Biochemist: The target is a MoaF-like domain-containing protein: MTAALPGFAGRTYLFEVDNGAAFRNSYSADGTRLRWEGLGESAGQYEDVPLHTAAIAPGIWFISWTERSGITVSHVMDLNSLTVKVFWTWEGETGRVGELHTGTLTPA

The starting nanobody, numbered sequentially along its chain, is: QVQLVESGGGLVQAGGSLRLSCAASGFTFSIIITHWYRQAPGKEREWVAAINRDGGNTHYADSVKGRFTISRDNAKNTVYLQMNSLKPEDTAVYYCNVLVADDEGEEYIYWGQGTQVTVSA

Folding the sequences together gives this model.
């Protein structure tokens, strides 16, 4: 019997954000974890995180995680178009900062 | 249950063309996106191209842009990879991979068995 798996399970993507940030995102075989690795200006940064996920529609997922630094990341991942809407929050110098960005996924 | 059968592989001289097919059968599910991957001996599996359900979104790896075209024929439940201007470095087993959803919205990932493409110098 084949178990249902979210479409990102077991896949690696190059994730490129509209602000120039880029990451290699590797999703665990069961879709419950992400190892992200920064590229370019973010080279050397990485973390393996558990995911909070919810299906929105076929091929469209809400995905969130928290990082050791206190950064919180939420994705709306659209596997139909290989695009992401991302909302990042972190502690800035004068309070919490939040930014909405778009990005693309290139399977690797 | 979905079965995927790749075909169209073979031996071809550099500069030549092949068309691969990925035919889906046993199908009660909606296809979300179909990918082609390839794997050369001793190398990691490499993504090649993708096409979504309605054909409105196509994507290509940089190494194949301008030479390969992905397309689909929904009446036949078949995705094609037209490979032109083939190079020896295109030699690999080519696999199709589909993401499907059932009528309850559960997602499943299927791989085909692969078809060999060999490009001689």
């Amino acid at each position: 019997m084949t178990a249902a798996l979210p479409g990102f399970a077991g896949r690696t993507y190059l994730f490129e954000v509209d602000n120039g940030a880029a990451f290699r995102n590797s999703y665990s075989a069961d879709g419950t974890r992400l190892r992200w690795e920064g590229l370019g200006e973010s080279a050397g940064q990485y973390e393996d995180v558990p995911l909070h996920t919810a299906a929105i529609a076929p091929g469209i997922w809400f995905i969130s995680w928290t990082e050791r630094s206190g950064i919180t990341v939420s994705h709306v991942m659209d596997l139909n178009s290989l695009t992401v809407k991302v909302f990042w929050t972190w502690e800035g110098e004068t309070g919490r900062v939040g930014e909405l960005h778009t990005g693309t996924l290139t399977p690797a | 249950q979905v079965q995927l059968v790749e075909s169209g592989g073979g031996l071809v001289q550099a500069g030549g063309s092949l068309r691969l097919s990925c035919a889906a059968s046993g199908f009660t599910f909606s296809i979300i996106i179909t990918h082609w991957y390839r794997q050369a001996p001793g190398k990691e599996r490499e993504w090649v191209a993708a096409i979504n359900r309605d054909g409105g979104n196509t994507h290509y790896a940089d190494s194949v842009k301008g030479r390969f075209t992905i397309s689909r024929d929904n009446a036949k439940n078949t995705v094609y990879l037209q490979m032109n201007s083939l190079k020896p470095e295109d030699t690999a087993v080519y696999y199709c991979n589909v993401l499907v959803a059932d009528d309850e919205g559960e997602e499943y990932i299927y791989w085909g068995q692969g078809t060999q493409v060999t490009v001689s110098a």

Structural biologist: All structures and changes in binding here are computed, not measured.

Biochemist: The first mutant has I to L at position 33, in CDR1, and N to Q at 52, in CDR2. I33 rests against the target's L82, and N52 grazes its N80. Suppose I claim this is a better binder. Do you agree?

Structural biologist: I disagree; predicted binding is far worse, with no reliable placement on the target. Even these conservative replacements alter branching or reach, which a close fit may not tolerate. The starting design remains the template, our best so far.

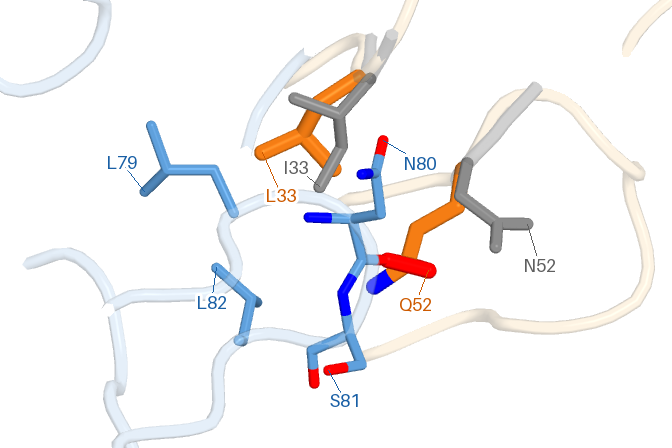
Binder replacements N52Q and I33L near target L79, N80, S81 and L82, with old side chains gray, new ones orange and target residues blue. The close-ups each come from a single predicted structure, whose polar contacts are dashed; the text goes by what most predictions agree on, which may be fewer bonds.

Biochemist: Next come R to Y at position 53, in CDR2, and D to V at 103, in CDR3. Neither original residue touches the target consistently. Beneficial, detrimental or neutral?

Structural biologist: Beneficial, by the prediction. Y53 just brushes the target's N80 and V103 makes no lasting contact, so the contacts don't explain the gain. Both replacements enter the template.

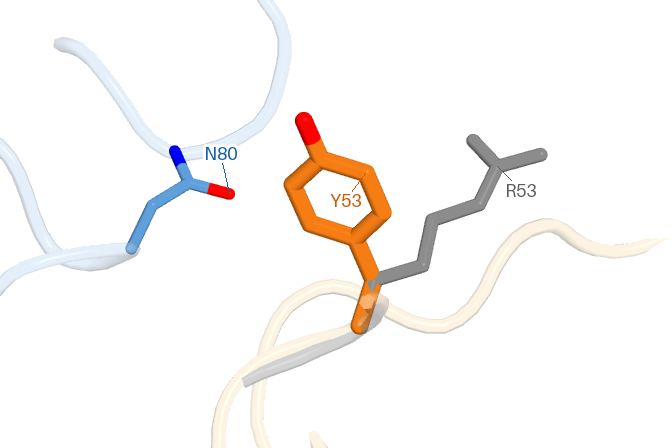
R53Y beside target N80.

Biochemist: Within CDR3, take A to V at position 101 and Y to Q at 108. A101 lies against the target's P58, and Y108 covers its T2, A3 and A4. Is the binder improved?

Structural biologist: It appears not; predicted binding falls sharply. V101 still meets P58, but Q108 loses its contacts, and the backbone hydrogen bond between binder E107 and target L5 disappears. The aromatic ring may help hold the target's N-terminal stretch against CDR3, though the valine could contribute to the loss.

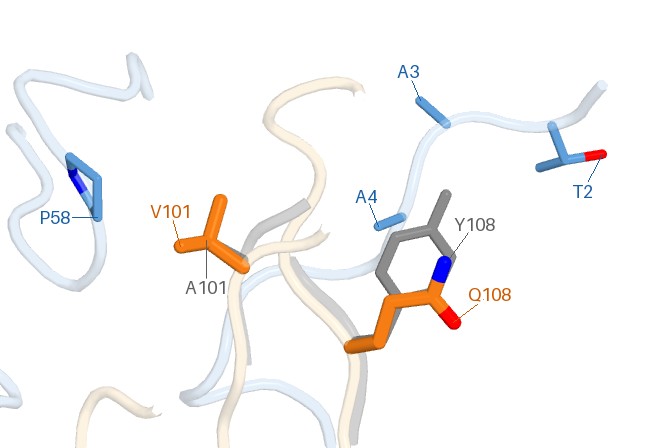
Y108Q and A101V with target T2, A3, A4 and P58.

Biochemist: Now I to L at position 32, in CDR1, with N to Q at 52. I32 nestles against the target's P58, G59 and N80, and in this template N52 also leans on N80. Which way does that push binding?

Structural biologist: Steeply downward in the prediction, which finds no convincing complex. Both mutants containing Q52 have fared badly, so extra length beside N80 is a suspect, but neither isolates it.

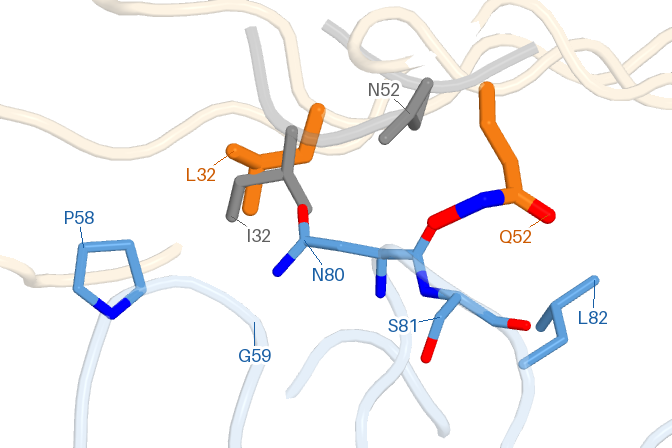
I32L and N52Q among target P58, G59, N80, S81 and L82.

Biochemist: Consider I to S at position 32, on that same patch, and H to I at 59, in CDR2. H59 hydrogen-bonds to the backbone of target S81 and touches L82. Does this mutant hold on as well?

Structural biologist: No, it is expected to hold far less well, and its placement is uncertain. Serine offers little nonpolar surface and isoleucine's side chain cannot hydrogen-bond, so two supports may vanish together.

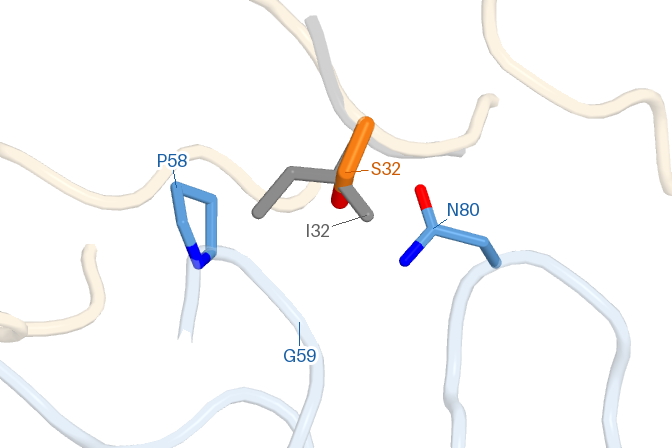
I32S, laid onto the template's pose, near target P58, G59 and N80.

Biochemist: Then Y to F at position 53, which skims the target's N80, and Y to G at 110, a CDR3 residue resting on its T2. Would you agree that this binds better?

Structural biologist: No, it is predicted to bind worse. F53 skims N80 as before, but G110 only grazes the target's M1, and binder Y108 loses T2 as well. Trading a ring for flexible glycine probably loosens this edge, although the missing hydroxyl at 53 may matter too.

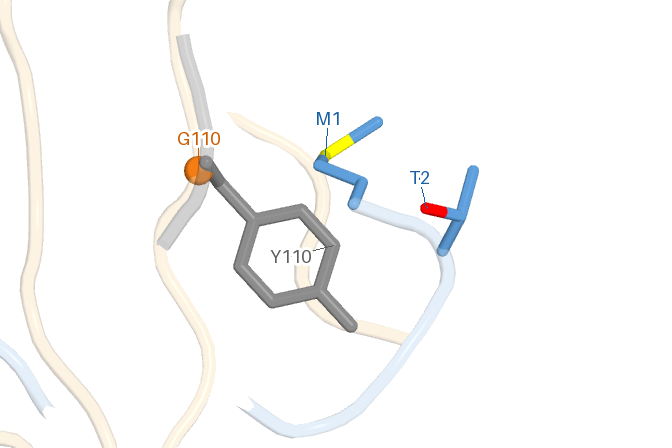
Y110G beside target M1 and T2.

Biochemist: How would you label I to L at position 33 with Y to F at 108? The old residues contact target L82 and target T2 through A4, respectively.

Structural biologist: Strongly detrimental in the model, with no dependable binding arrangement. L33 has now appeared in two such mutants, hinting that the spot on L82 prefers isoleucine's shape. I can't exclude a role for the tyrosine hydroxyl.

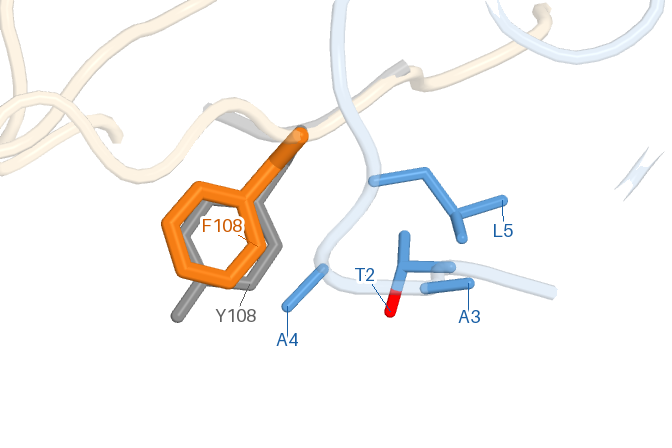
Y108F alongside target T2, A3, A4 and L5.

Biochemist: Take S to I at position 30, in CDR1, and I to P at 109, in CDR3. S30 has no regular partner, while I109 sits against the target's G7. Does that improve the binder?

Structural biologist: It appears so; predicted binding rises. I30 lightly touches target P58, P109 lies on T2, and binder I32 gains a contact with L79. More nonpolar coverage or a stiffer CDR3 could be responsible. The template takes both replacements.

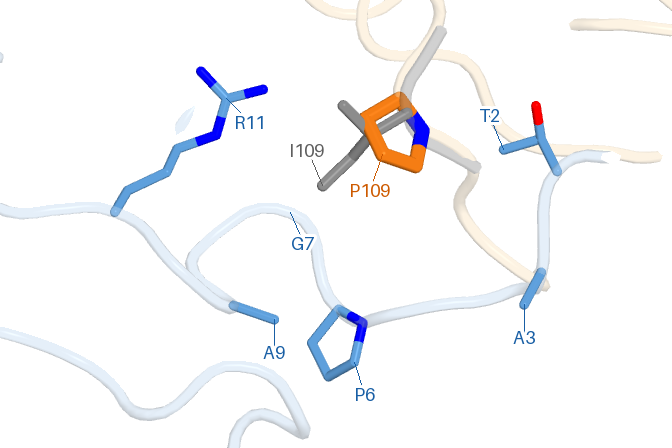
I109P with target T2, A3, P6, G7, A9 and R11.

Biochemist: Now A to F at position 101, against target P58, and E to K at 107, in CDR3. E107 pairs backbone to backbone with target L5, hydrogen-bonds to the backbones of G7 and G59, and both touches and hydrogen-bonds to W61. Where does binding go?

Structural biologist: Far downward, as computed, with no trustworthy complex. Glutamate can accept hydrogen bonds from backbone amides and tryptophan's ring NH, whereas lysine's side chain donates them. That likely dismantles the network, and phenylalanine may also crowd P58.

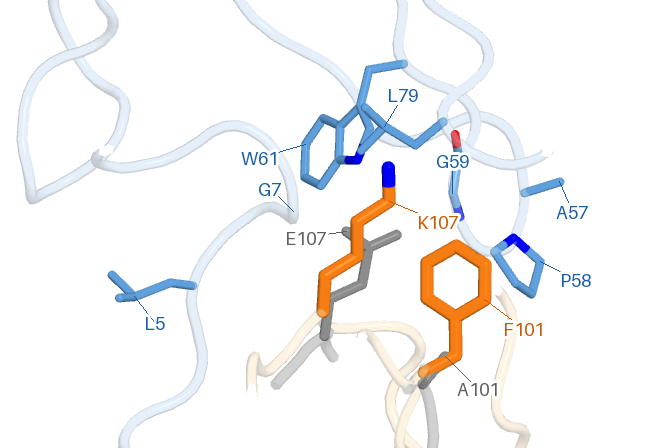
E107K and A101F, laid onto the template's pose, near target L5, G7, P58, G59 and W61.

Biochemist: What about I to L at position 32 and P to L at 109? I32 now spans target P58, G59, L79 and N80, and P109 touches T2. Is the grip as good?

Structural biologist: No, the modelled grip is weaker. L32 keeps only P58, binder N52 loses N80, and L109 meets the target's R11. Leucine branches farther from the backbone and seems unable to fill isoleucine's place, though losing proline may also cost something.

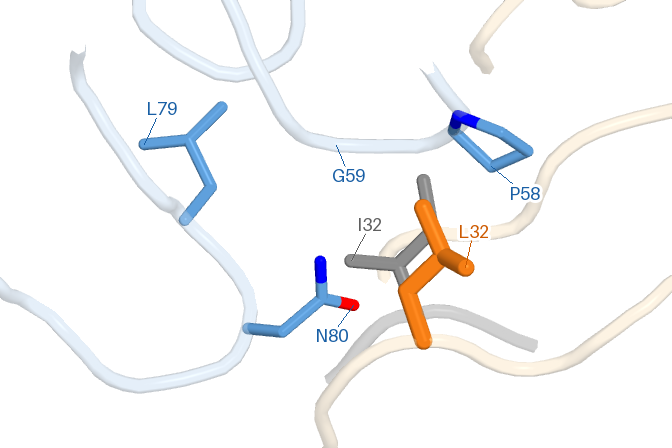
I32L against target P58, G59, L79 and N80.

Biochemist: In CDR3, there is L to R at position 99 with Y to F at 110. L99 contacts the target's G7 and L79, and Y110 its T2. I claim a better binder. Agree or disagree?

Structural biologist: Disagree; the prediction is far worse and settles on no credible placement. Arginine would bring charge into a nonpolar contact near the target's positive R11, which looks more disruptive than removing a hydroxyl at 110.

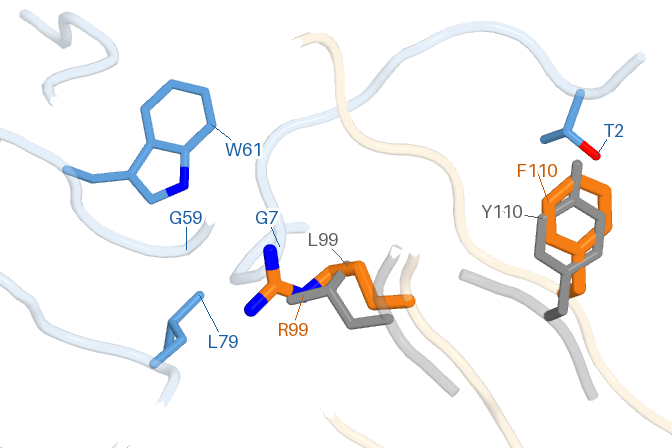
L99R and Y110F with target T2, G7, G59, W61 and L79.

Biochemist: Pair I to L at position 32, on its patch around target P58 and L79, with N to F at 57, a CDR2 residue touching target S81. Which label applies?

Structural biologist: Detrimental, the model says. Again L32 retains only P58 and binder N52 loses N80, strengthening the case for isoleucine. F57 reaches S81 and L82, but binder H59 loses both its hydrogen bond to S81 and its contact with L82. The ring may be displacing its neighbor.

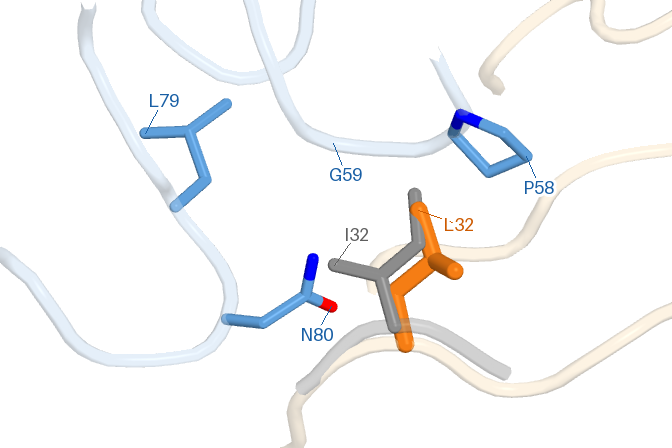
I32L near target P58, G59, L79 and N80.

Biochemist: Is the binder improved by I to F at position 32 and H to W at 59? I32 covers that same target patch, and H59 engages target S81 and L82.

Structural biologist: Apparently not; computed binding is much poorer, and no firm arrangement emerges. Both side chains grow, and the simplest guess is that one or both no longer fit.

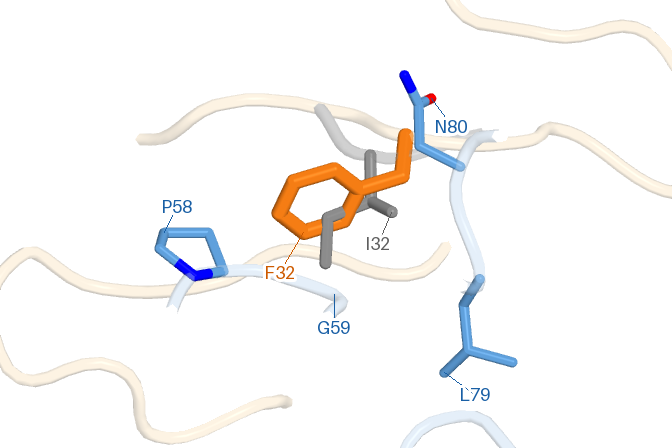
I32F beside target P58, G59, L79 and N80.

Biochemist: Here L to R at position 99 comes with Y to V at 110, replacing the residues on target G7 and L79 and on T2. In which direction does binding move?

Structural biologist: Sharply downward in the prediction, again without a reliable complex. The same result with two different residues at 110 points toward the arginine, though it never appears alone.

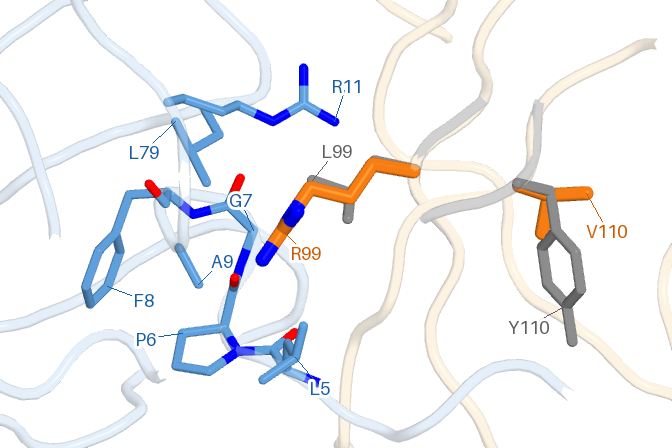
L99R and Y110V, laid onto the template's pose, near target L5, G7, R11 and L79.

Biochemist: Next, H to R at position 35, in CDR1, and Y to N at 108. H35 lightly contacts target R11, L82 and P107, while Y108 covers T2 through A4. Does it hold on as well?

Structural biologist: No, it is predicted to hold far more weakly, with no clear placement. A long, positive side chain could clash with or repel R11, and asparagine gives up the ring's broad surface. Either might suffice.

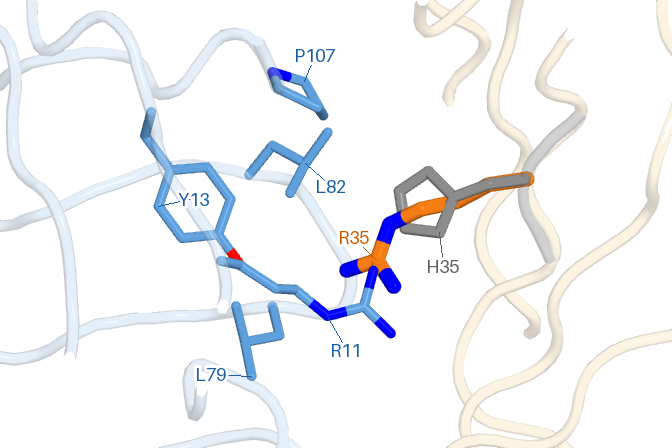
H35R, laid onto the template's pose, near target R11, Y13, L79, L82 and P107.

Biochemist: Take I to H at position 32, on target P58, G59, L79 and N80, with N to T at 57, on target S81. Can I claim better binding?

Structural biologist: No, expected binding is far worse and the docking is unresolved. A flat, polar ring probably suits that patch poorly, in keeping with the other replacements at 32. Threonine's share is unknown.

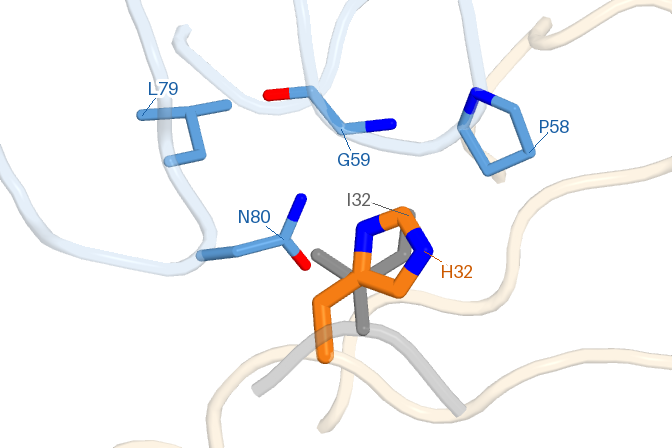
I32H with target P58, G59, L79 and N80.

Biochemist: Choose a label for L to W at position 99 and A to N at 101. The leucine touches target G7 and L79, and the alanine P58.

Structural biologist: Heavily detrimental, as predicted, and no convincing complex forms. Tryptophan, like arginine, is larger than leucine, so space at 99 may be limited. Asparagine also puts a polar group against nonpolar P58.

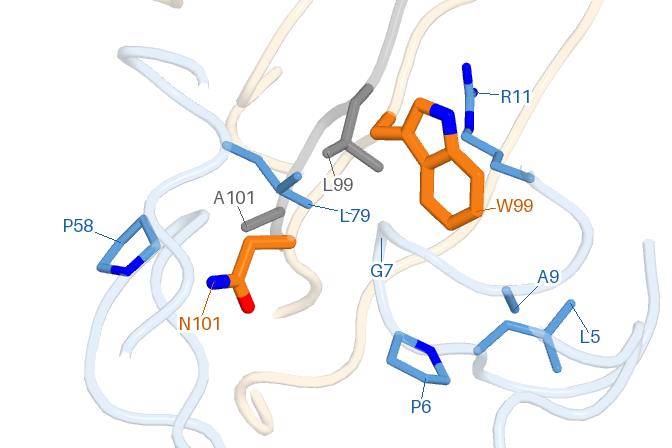
L99W and A101N among target G7, R11, P58 and L79.

Biochemist: Do N to Y at position 57 and E to L at 106, in CDR3, improve things? N57 contacts the target's S81, and E106 its A4.

Structural biologist: It seems not; modelled binding drops a long way. L106 still touches A4. Y57 reaches S81 and L82, while binder H59 loses both, just as with F57. An aromatic ring here seems to compete with the histidine, though losing the glutamate may add to the damage.

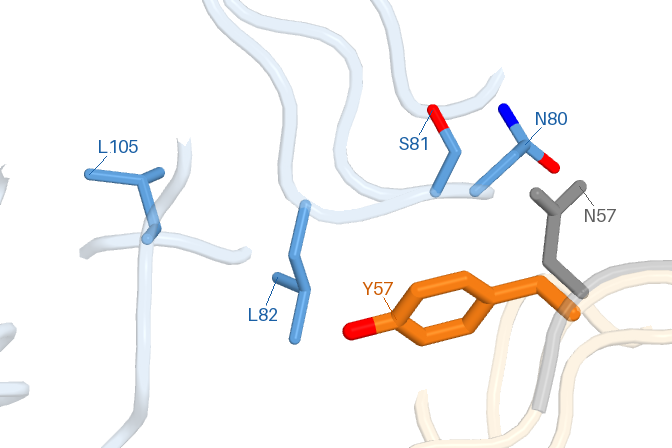
N57Y beside target N80, S81, L82 and L105.

Biochemist: In CDR3, take V to A at position 100 and P to H at 109. V100 has no persistent target contact, and P109 rests on target T2. Which way is binding pushed?

Structural biologist: Upward, in the prediction, so both replacements are kept. A100 makes no steady contact, but H109 hydrogen-bonds to the backbone of target G7 and lies against R11. Binder E106 gains packing and a backbone hydrogen bond with L5, and I30 settles onto P58. Binder N97 loses its hydrogen bond to R11, A101 leaves P58, and Y108 leaves T2. Histidine's combination of packing and hydrogen bonding plausibly outweighs those losses, though A100 may help reshape the loop.

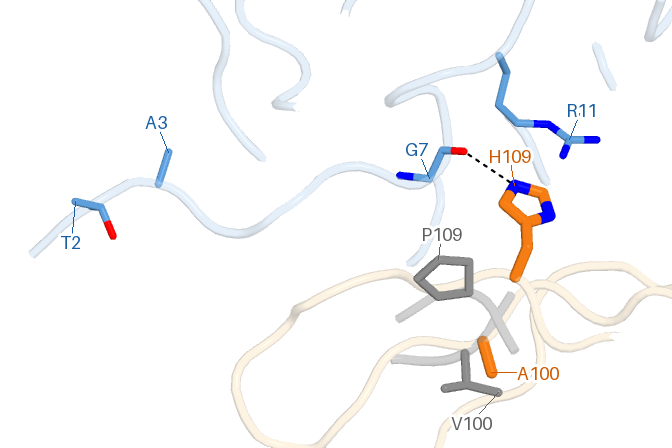
P109H and V100A with target T2, A3, G7 and R11.

Biochemist: Which design is best overall?

Structural biologist: That one, with I30, Y53, A100, V103 and H109. It has a confidently modelled interface and is predicted to bind far better than the starting design: QVQLVESGGGLVQAGGSLRLSCAASGFTFIIIITHWYRQAPGKEREWVAAINYDGGNTHYADSVKGRFTISRDNAKNTVYLQMNSLKPEDTAVYYCNVLAADVEGEEYHYWGQGTQVTVSA

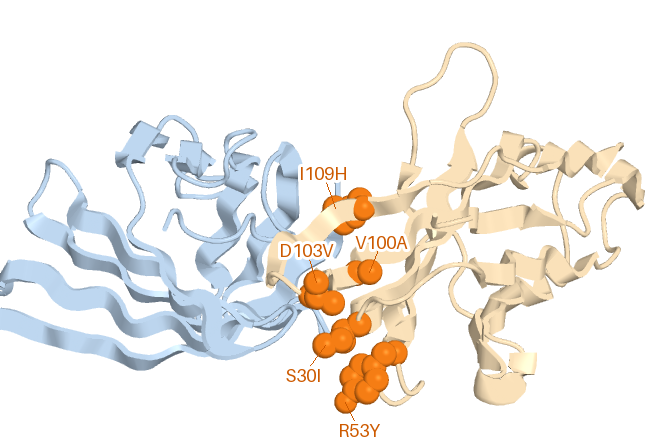
The final complex, with the target pale blue, the binder pale orange and side chains that differ from the start as orange spheres.

Biochemist: So what does this target want from a binder?

Structural biologist: The predictions favor a CDR3 that hydrogen-bonds to the target's N-terminal backbone. That means glutamate at 107, engaging L5, G7, G59 and W61, supported by E106 and Y108 on L5 and a hydrogen-bonding ring at 109 by G7 and R11.

They also favor closely fitting aliphatic side chains: isoleucines at 30 and 32 around target P58, another at 33 on L82, and leucine at 99 on G7 and L79. Along target N80 to L82, compact asparagines at 52 and 57 accompany the hydrogen-bonding H59, while framework W47 covers target T106 and P107.

Since replacements came in pairs, individual preferences remain inferences. The predictions argue against swapping leucine for isoleucine at 32 or 33, aromatics at 57, extra bulk at 99, charge reversal at 107, and replacing Y108. They also discourage adding positive charge near target R11, which already has the binder's R45 close by.